# Mutating an antibody Fv against ribonuclease VapC

The target is ribonuclease VapC from Lentisphaeria: MVTNGFLVDTDIIIRHLRGRQGSEIATKLITENLDEIKISVITVSELYAGVKGIAEETQLNKFLDVFEELPVDLEIAAKAGYFKNKWYSSHGSGLADCLIAATADHHKLTLVTGNFKHFPMLEDKLKVDE

The starting Fv, numbered sequentially along each chain, is: VH: EVQLVESGGGLIQPGGSLRLSCAASGFTFSSYHMSWVRQAPGKGLEWVSVIERNGDTDYADSVKGRFTISRDNSKNTLYLQMNSLRAEDTAVYYCARDDRKRSFDVWGQGTTVTVSS VL: DIQLTQSPSFLSASVGDRVTITCRASQGNVLFLAWYQQKPGKAPKLLIYAAIRLQSGVPSRFSGSGSGTEFTLTISSLQPEDFATYYCLHSWGDYTFGLGTKVEIK

Predicted starting complex, target first:
């Protein structure tokens, strides 16, 4: 499968922005792959929902300015529904994760996440360990 | 082909005002963040101010409240209004294009501001 | 605010030497660190952007490395035209230049 780059999941971006445990690995991965990184609009929504204060929001705004954000269209939405139908009972895959997975699959991107167990529908993924 | 040309520098007394201009050509001006960077004689580089492509501005603490950055995208021109000038504002002032990767990839030749009694 | 400590302040080397200049950030999540070369009487020239990426038109003897807190500019084989002052820049929200490293050819 030919990949068109990386779709970076919410948890990786939070690790980078907040500088907590695992932040060095997240920052290094983003540094090394900066030109190939894309972000789902679902991840954008999750990031803003978790913002704590004006300084953190400013940091997030500047981060997102650098990267291409990928929208959810009807094809991606439908695919996410199929993923949820297939994987929810066995793996607890929520709709947000399914939308992210459908975005990665639709655009042929490698998903970068620390939450491999939430993405059983994807073969092309890269785990970032703590 | 990509060019930035600064103008408006000169000799001014402390407390005075001066407006710098930077004419841009050879690229889509409105798509870039733009900055002013200065260098005092014999000293290193100091960032002064940025205006982002969305119009948001920020300033170094040393100039905040005294300097105002602005842009006119219809004229491909960046401005720096400098008020309440001090001796420590004496420097060569560079106009710099800030790309998507937050680096200054194109610089002007600089314009000299001298603040002296 | 992120502070940058650039070292050394001054460096003297021979043509052909491998030269390294370091820039250390006060925080570990720096993505956008750039390296600039400035010759006397000239505007700075971008060499390296986003820590590790070579700017178009810059000779391949220049390279950037590091992530997070420690960043290095390397000149693999110093040439006479590399006499200059080198600056690192953090360019995220706030912009901070290192104090510079003057490189002199023996």
């Amino acid at each position: 499968m030919v990949t068109n780059g990386f779709l970076v999941d919410t948890d990786i971006i939070i690790r980078h922005l907040r500088g907590r445990q695992g932040s060095e690995i997240a920052t290094k991965l983003i540094t090394e792959n900066l030109d190939e990184i894309k972000i789902s609009v679902i991840t954008v929504s999750e990031l803003y929902a978790g913002v704590k204060g004006i300084a953190e929001e400013t940091q997030l705004n500047k981060f997102l300015d650098v990267f291409e954000e990928l929208p959810v269209d009807l094809e991606i939405a439908a695919k996410a529904g199929y993923f949820k139908n297939k994987w929810y009972s066995s793996h607890g895959s929520g709709l947000a994760d399914c939308l992210i997975a459908a975005t990665a699959d639709h655009h042929k991107l490698t998903l970068v996440t620390g939450n491999f167990k939430h993405f059983p529908m994807l073969e092309d993924k890269l785990k970032v360990d703590e | 082909e990509v060019q930035l040309v600064e103008s408006g520098g000169g000799l001014i007394q402390p407390g005075g005002s001066l407006r710098l201009s930077c004419a841009a050509s050879g690229f889509t001006f409105s798509s870039y963040h733009m900055s002013w960077v200065r260098q005092a004689p014999g000293k290193g580089l100091e960032w002064v101010s940025v205006i982002e492509r969305n119009g948001d501005t920020d300033y170094a603490d040393s100039v905040k409240g005294r300097f105002t950055i602005s842009r006119d995208n219809s004229k491909n021109t960046l401005y720096l209004q400098m008020n309440s000038l001090r001796a420590e504002d004496t420097a060569v002032y560079y106009c710099a294009r800030d790309d998507r990767k937050r680096s200054f990839d194109v610089w002007g030749q600089g314009t000299t501001v001298t603040v002296s009694s | 605010d992120i502070q940058l400590t650039q070292s050394p302040s001054f460096l003297s080397a021979s043509v052909g030497d491998r030269v390294t200049i370091t820039c250390r950030a006060s925080q570990g999540n720096v993505l956008f660190l750039a390296w600039y070369q400035q010759k006397p009487g000239k505007a700075p020239k971008l060499l390296i952007y986003a820590a590790i990426r070579l700017q178009s038109g810059v000779p391949s003897r220049f390279s950037g490395s590091g992530s997070g807190t420690e960043f290095t500019l390397t000149i693999s084989s110093l040439q006479p035209e590399d006499f200059a002052t080198y600056y690192c820049l953090h360019s995220w929200g706030d912009y901070t230049f290192g104090l510079g490293t003057k490189v002199e050819i023996k």

All structures and binding effects here are inferred by computation, not measured.

## Light Y49R and I52R

Only predicted improvements are worth keeping, so does light Y49R with light I52R qualify? It doesn't; predicted binding falls sharply.

In the starting design, our first baseline, light Y49 grazes target D35 and light I52 rests against target E32. Arginines look like natural partners for these acids, but the candidate has no reliable modelled placement, so contacts cannot explain the loss.

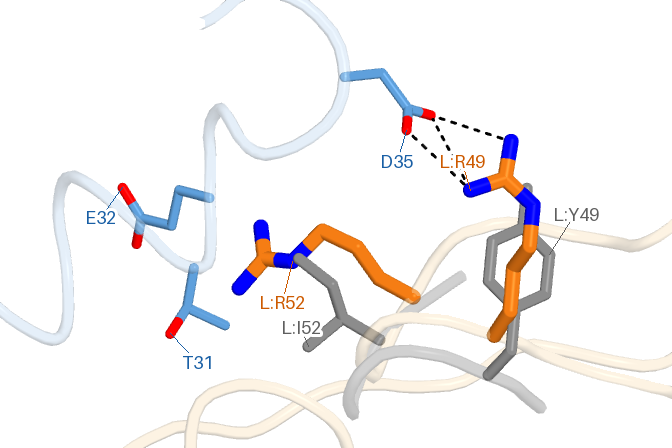
Light I52R and Y49R are shown with target T31, E32 and D35, with old side chains gray, new ones orange and target residues blue. Only one of the repeated predictions is pictured each time, with dashes for its possible hydrogen bonds; the discussion ignores those that don't recur across predictions.

## Heavy R53H and R100S

Is a colleague right to expect poorer binding from heavy R53H with heavy R100S? Yes, it is predicted to be far poorer.

Heavy R53 forms a salt bridge with target D65, and heavy R100 hydrogen-bonds to the backbone of target V66. Shorter, largely neutral replacements probably sacrifice these links, though the new arrangement is uncertain and neither mutation can be blamed alone.

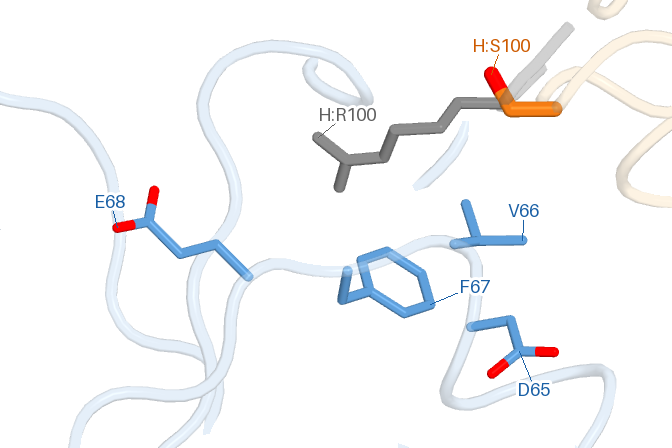
Heavy R100S is shown with target D65, V66, F67 and E68.

## Light F32Q and R53I

What is the likely effect of light F32Q with light R53I? A large loss in predicted binding.

Light F32 lies against target L34 and V66. Light R53 also touches target L34, pairs with D35 and hydrogen-bonds to the backbone of T31 and E32. No dependable complex emerges, plausibly because a hydrophobic ring and a charged hydrogen-bond donor disappear together.

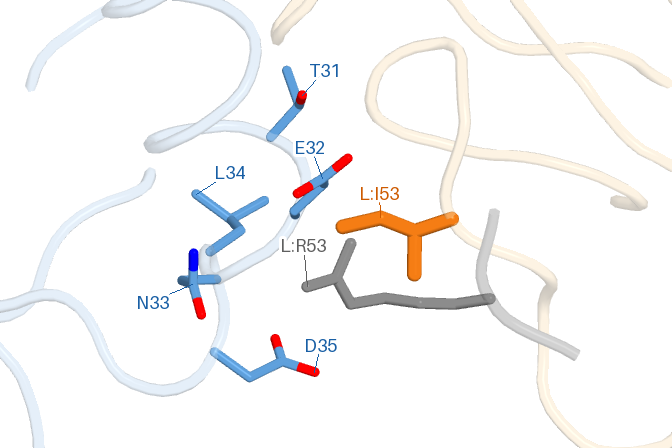
Light R53I is shown with target T31 through D35.

## Heavy R100K and light W92F

Does the candidate with heavy R100K and light W92F hold the target more tightly? By prediction, yes, and it becomes the baseline.

Heavy K100 loses the arginine's backbone hydrogen bond and only brushes target D65 and V66. Light position 92 shifts from target K62 and F63 to Q59 and F63, while light R53 settles against target D35. The smaller ring may fit better, but this pair cannot apportion credit.

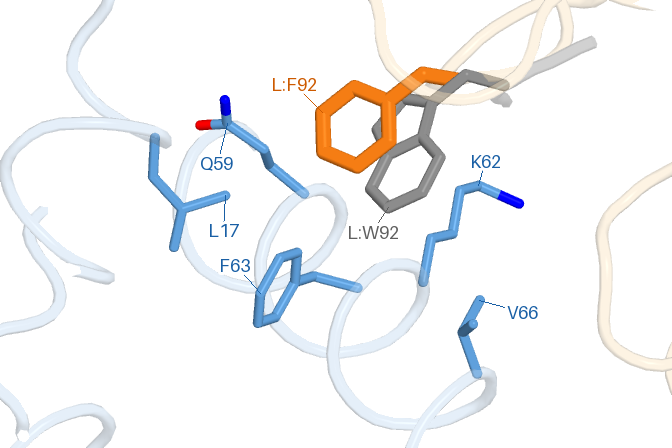
Light W92F is shown with target L17, Q59, K62, F63 and V66.

## Heavy K100R and R102S

Is heavy K100R with heavy R102S bad news for binding? No, the prediction is good news, and both carry forward.

Heavy R102 pairs with target D65 but sits near the like charge of K62; serine makes no lasting contact. The restored heavy R100 takes over that salt bridge and lies against target K62 and V66, although it too faces the positive charge. Light R53 loses its hydrogen bond to target E32 and its packing against D35. Position 100 may simply be the better place for an arginine.

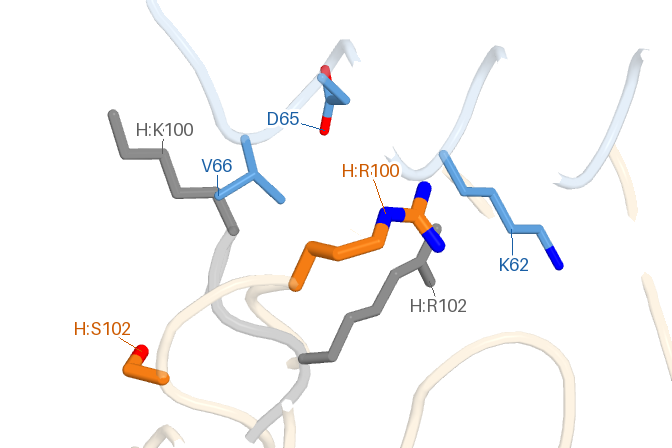
Heavy K100R and R102S are shown with target K62, D65 and V66, with the old binder overlaid on the new pose.

## Heavy R100L and light I52K

Does heavy R100L with light I52K give the target a stronger partner? No, a much weaker one is predicted.

Leucine cannot reproduce the salt bridge from heavy R100 to target D65, and lysine adds charge where light I52 now meets target T31. Either could hurt, but the modelled complex is too uncertain to tell.

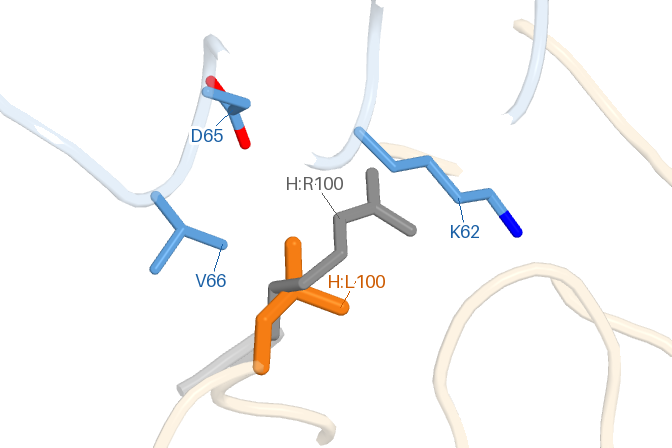
Heavy R100L is shown with target K62, D65 and V66.

## Heavy R53K and S103G

With a budget only for improvements, does heavy R53K with heavy S103G qualify? It doesn't; predicted binding is about flat, and the baseline stays.

The salt bridge from heavy position 53 to target D65 fades to a glancing contact, and heavy position 103 has no steady partner either way. That bridge seems dispensable here, unless the glycine compensates.

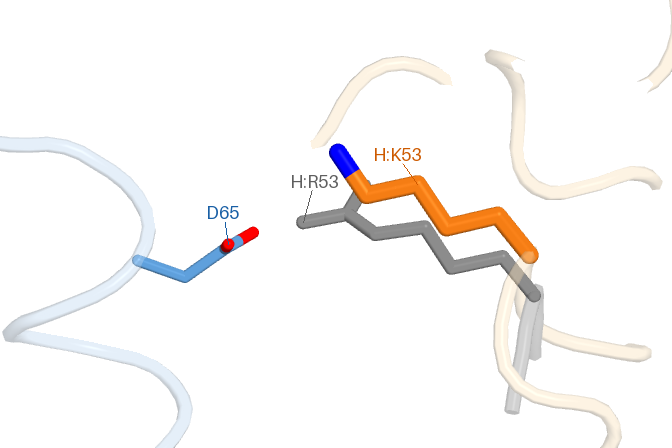
Heavy R53K is shown with target D65.

## Light L31W and A51S

Does light L31W with light A51S weaken binding, as a colleague suspects? Yes, greatly, according to the prediction.

Light L31 nestles among target H16, I30, T31 and F63, while light A51 skims target T31. Tryptophan may be too bulky for the leucine's niche, but there is no trustworthy structure to check, and the serine may contribute.

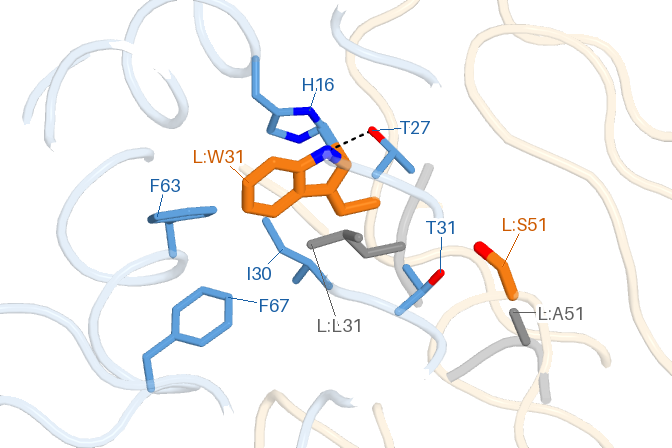
Light L31W and A51S are shown with target residues including H16, I30, T31 and F63.

## Light G93T

What should we expect from light G93T? A gain in predicted binding, making this the new baseline.

Light G93 hardly reaches target K62. Threonine supplies a side chain that rests against target Q59, and neighboring light F92 regains contact with the same glutamine. The added packing probably helps, and replacing flexible glycine may also steady CDR-L3.

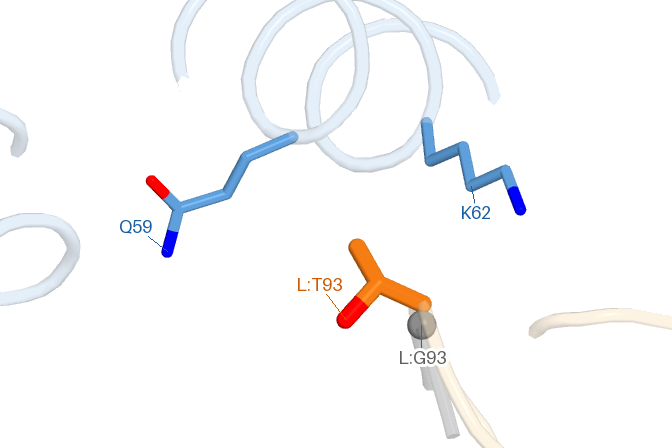
Light G93T is shown with target Q59 and K62.

## Heavy K101N

Does heavy K101N tighten the hold on the target? Seemingly not; the modelled grip loosens greatly.

Heavy K101, in CDR-H3, lies along target L34 and forms a salt bridge with D35. Short, neutral asparagine only brushes target L34 and V66, and heavy R100 also loses its bridge to target D65. Both reach and charge appear to matter.

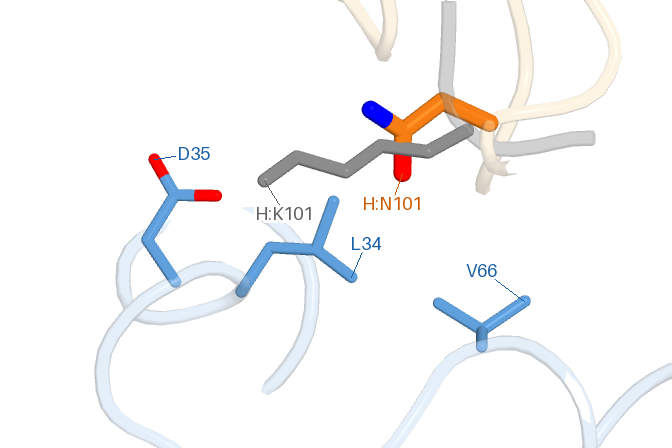
Heavy K101N is shown with target L34, D35 and V66.

## Light I52T and T93G

Would light I52T with light T93G be bad news? Yes, very bad news for predicted binding.

Light position 52 lets go of target T31, and light position 93 trades packing against target Q59 for a backbone hydrogen bond to K62. The links from heavy E52 to target K62 and from light R53 to target T31 also vanish. Undoing the helpful threonine probably explains part of the loss.

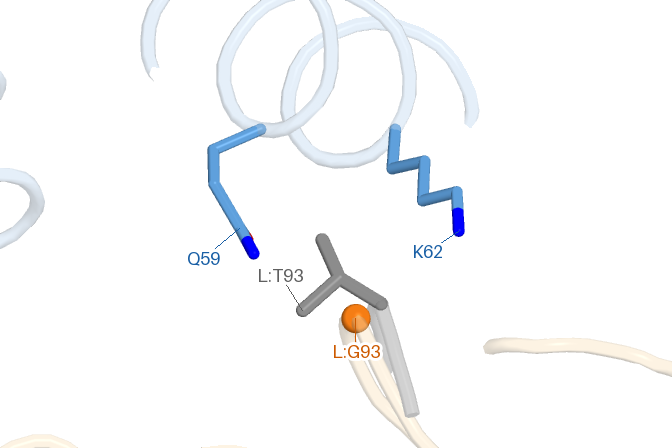
Light T93G is shown with target Q59 and K62.

## Light I52S

Does light I52S make a stronger partner than the baseline? No, the computed partner is far weaker.

Serine loses the isoleucine's contact with target T31, and light R53 and S67 lose their links to that residue too. Light T93 gains a backbone hydrogen bond to target K62, but light F92 leaves target Q59. This single mutation suggests that the isoleucine's nonpolar bulk helps seat its neighbors.

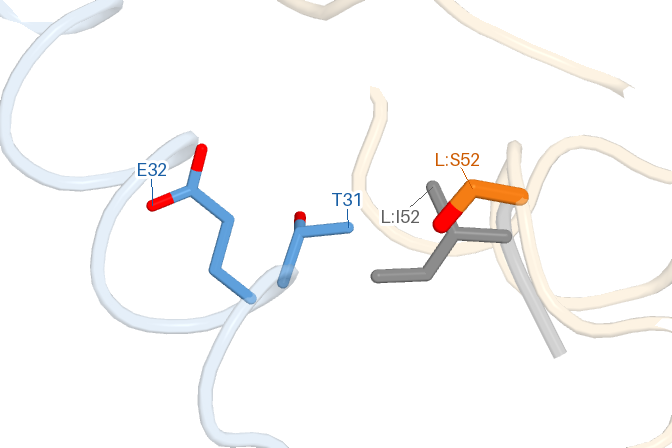
Light I52S is shown with target T31 and E32.

## Light F32V and R53L

If only gains earn a place, does light F32V with light R53L qualify? It doesn't; predicted binding drops steeply.

Valine loses the ring's contacts with target L34 and V66. Leucine touches target D35 but offers neither the arginine's salt bridge nor its hydrogen bond. Some packing appears elsewhere, yet light N29 loses its hydrogen bonds and heavy E52 its salt bridge. Hydrophobicity alone seems insufficient at this pair of positions.

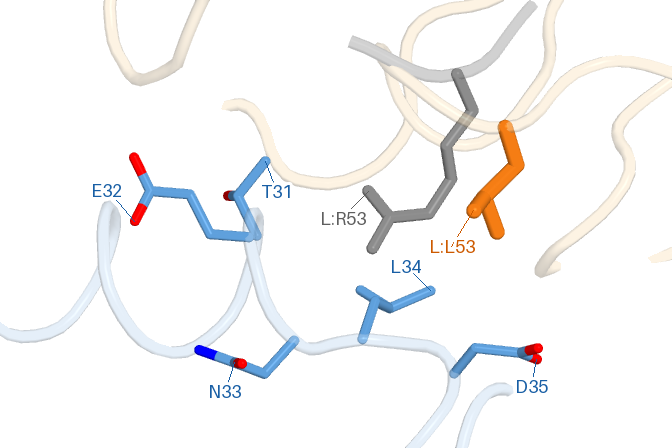
Light R53L is shown with target T31 through D35.

## Heavy H33Y and light G28I

Is a colleague correct that heavy H33Y with light G28I binds more poorly? Yes, the prediction agrees.

Tyrosine turns a faint contact with target D65 into packing and a hydrogen bond, while light position 28 loses its slight touch on target T27. However, heavy R100 loses its bridge to target D65, and acidic heavy E52 now lies near that aspartate. The new contact may displace a more useful one, though neither mutation is tested alone.

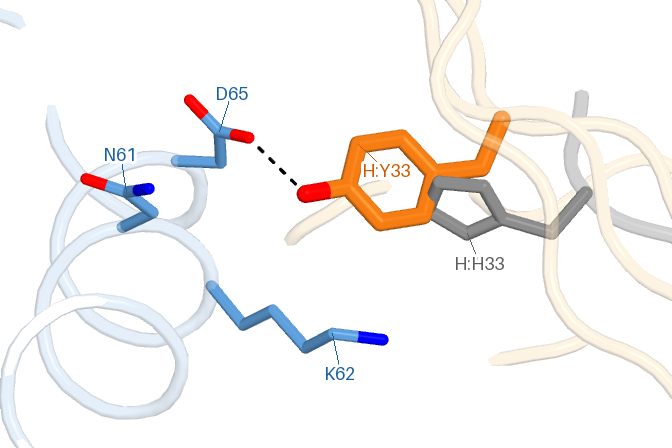
Heavy H33Y is shown with target N61, K62 and D65.

## Heavy R53K and light N29Y

What is the likely result of heavy R53K with light N29Y? A large loss in computed binding.

This time heavy K53 keeps the salt bridge to target D65. Light N29 hydrogen-bonds to the backbone of target H16 and L17 and touches H16 and G19, whereas tyrosine finds no stable contact. Since an earlier candidate tolerates heavy R53K, the tyrosine is the likelier cause.

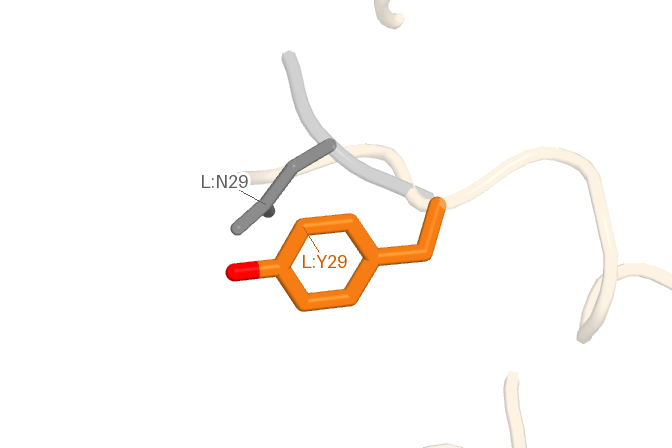
Light N29Y is shown with the old binder overlaid on the new pose and no target residue near enough to draw.

## Light F92W

Does light F92W hold the target more firmly? Apparently not; the predicted grip loosens.

Both rings meet target K62 and F63, but tryptophan exchanges target Q59 for L17. Phenylalanine seems the better fit, which supports its part in the earlier paired gain.

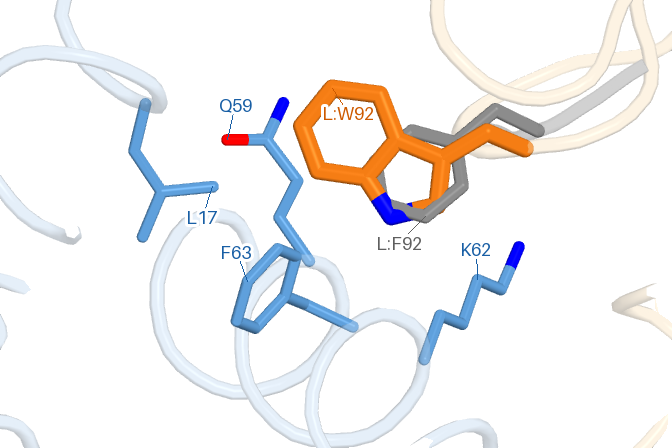
Light F92W is shown with target L17, Q59, K62 and F63.

## Heavy R102S with light W92F and G93T

The best design carries these three mutations, with heavy R100 restored, and is predicted to bind far better than the start: VH: EVQLVESGGGLIQPGGSLRLSCAASGFTFSSYHMSWVRQAPGKGLEWVSVIERNGDTDYADSVKGRFTISRDNSKNTLYLQMNSLRAEDTAVYYCARDDRKSSFDVWGQGTTVTVSS VL: DIQLTQSPSFLSASVGDRVTITCRASQGNVLFLAWYQQKPGKAPKLLIYAAIRLQSGVPSRFSGSGSGTEFTLTISSLQPEDFATYYCLHSFTDYTFGLGTKVEIK

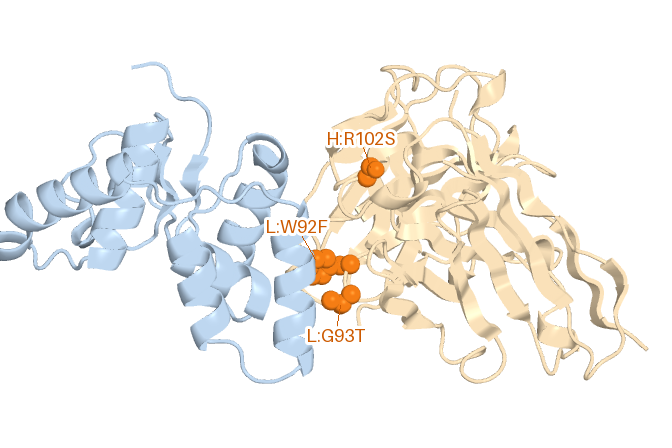
The final complex shows the target in pale blue and the binder in pale orange, with side chains that differ from the start as orange spheres.

## What this target wants from a binder

The predictions favor long, positive side chains at the target's acids: heavy K101 and light R53 at target D35, and heavy R100 at target D65. Heavy R53 appears more tolerant, and heavy position 102 needs no arginine. Acidic heavy E52 complements target K62.

They also favor well-sized hydrophobic groups: light L31 near target I30 and F63, light F32 on target L34 and V66, and light I52 on target T31. Light F92 and T93 suit target Q59, while the small amide of light N29 suits the backbone of target H16 and L17.

They argue against shortening and neutralizing heavy K101, making light position 52 small and polar, or enlarging light F92. Less directly, paired mutations warn against bulky rings at light positions 29 and 31, and against uncharged replacements for heavy R100 or light R53.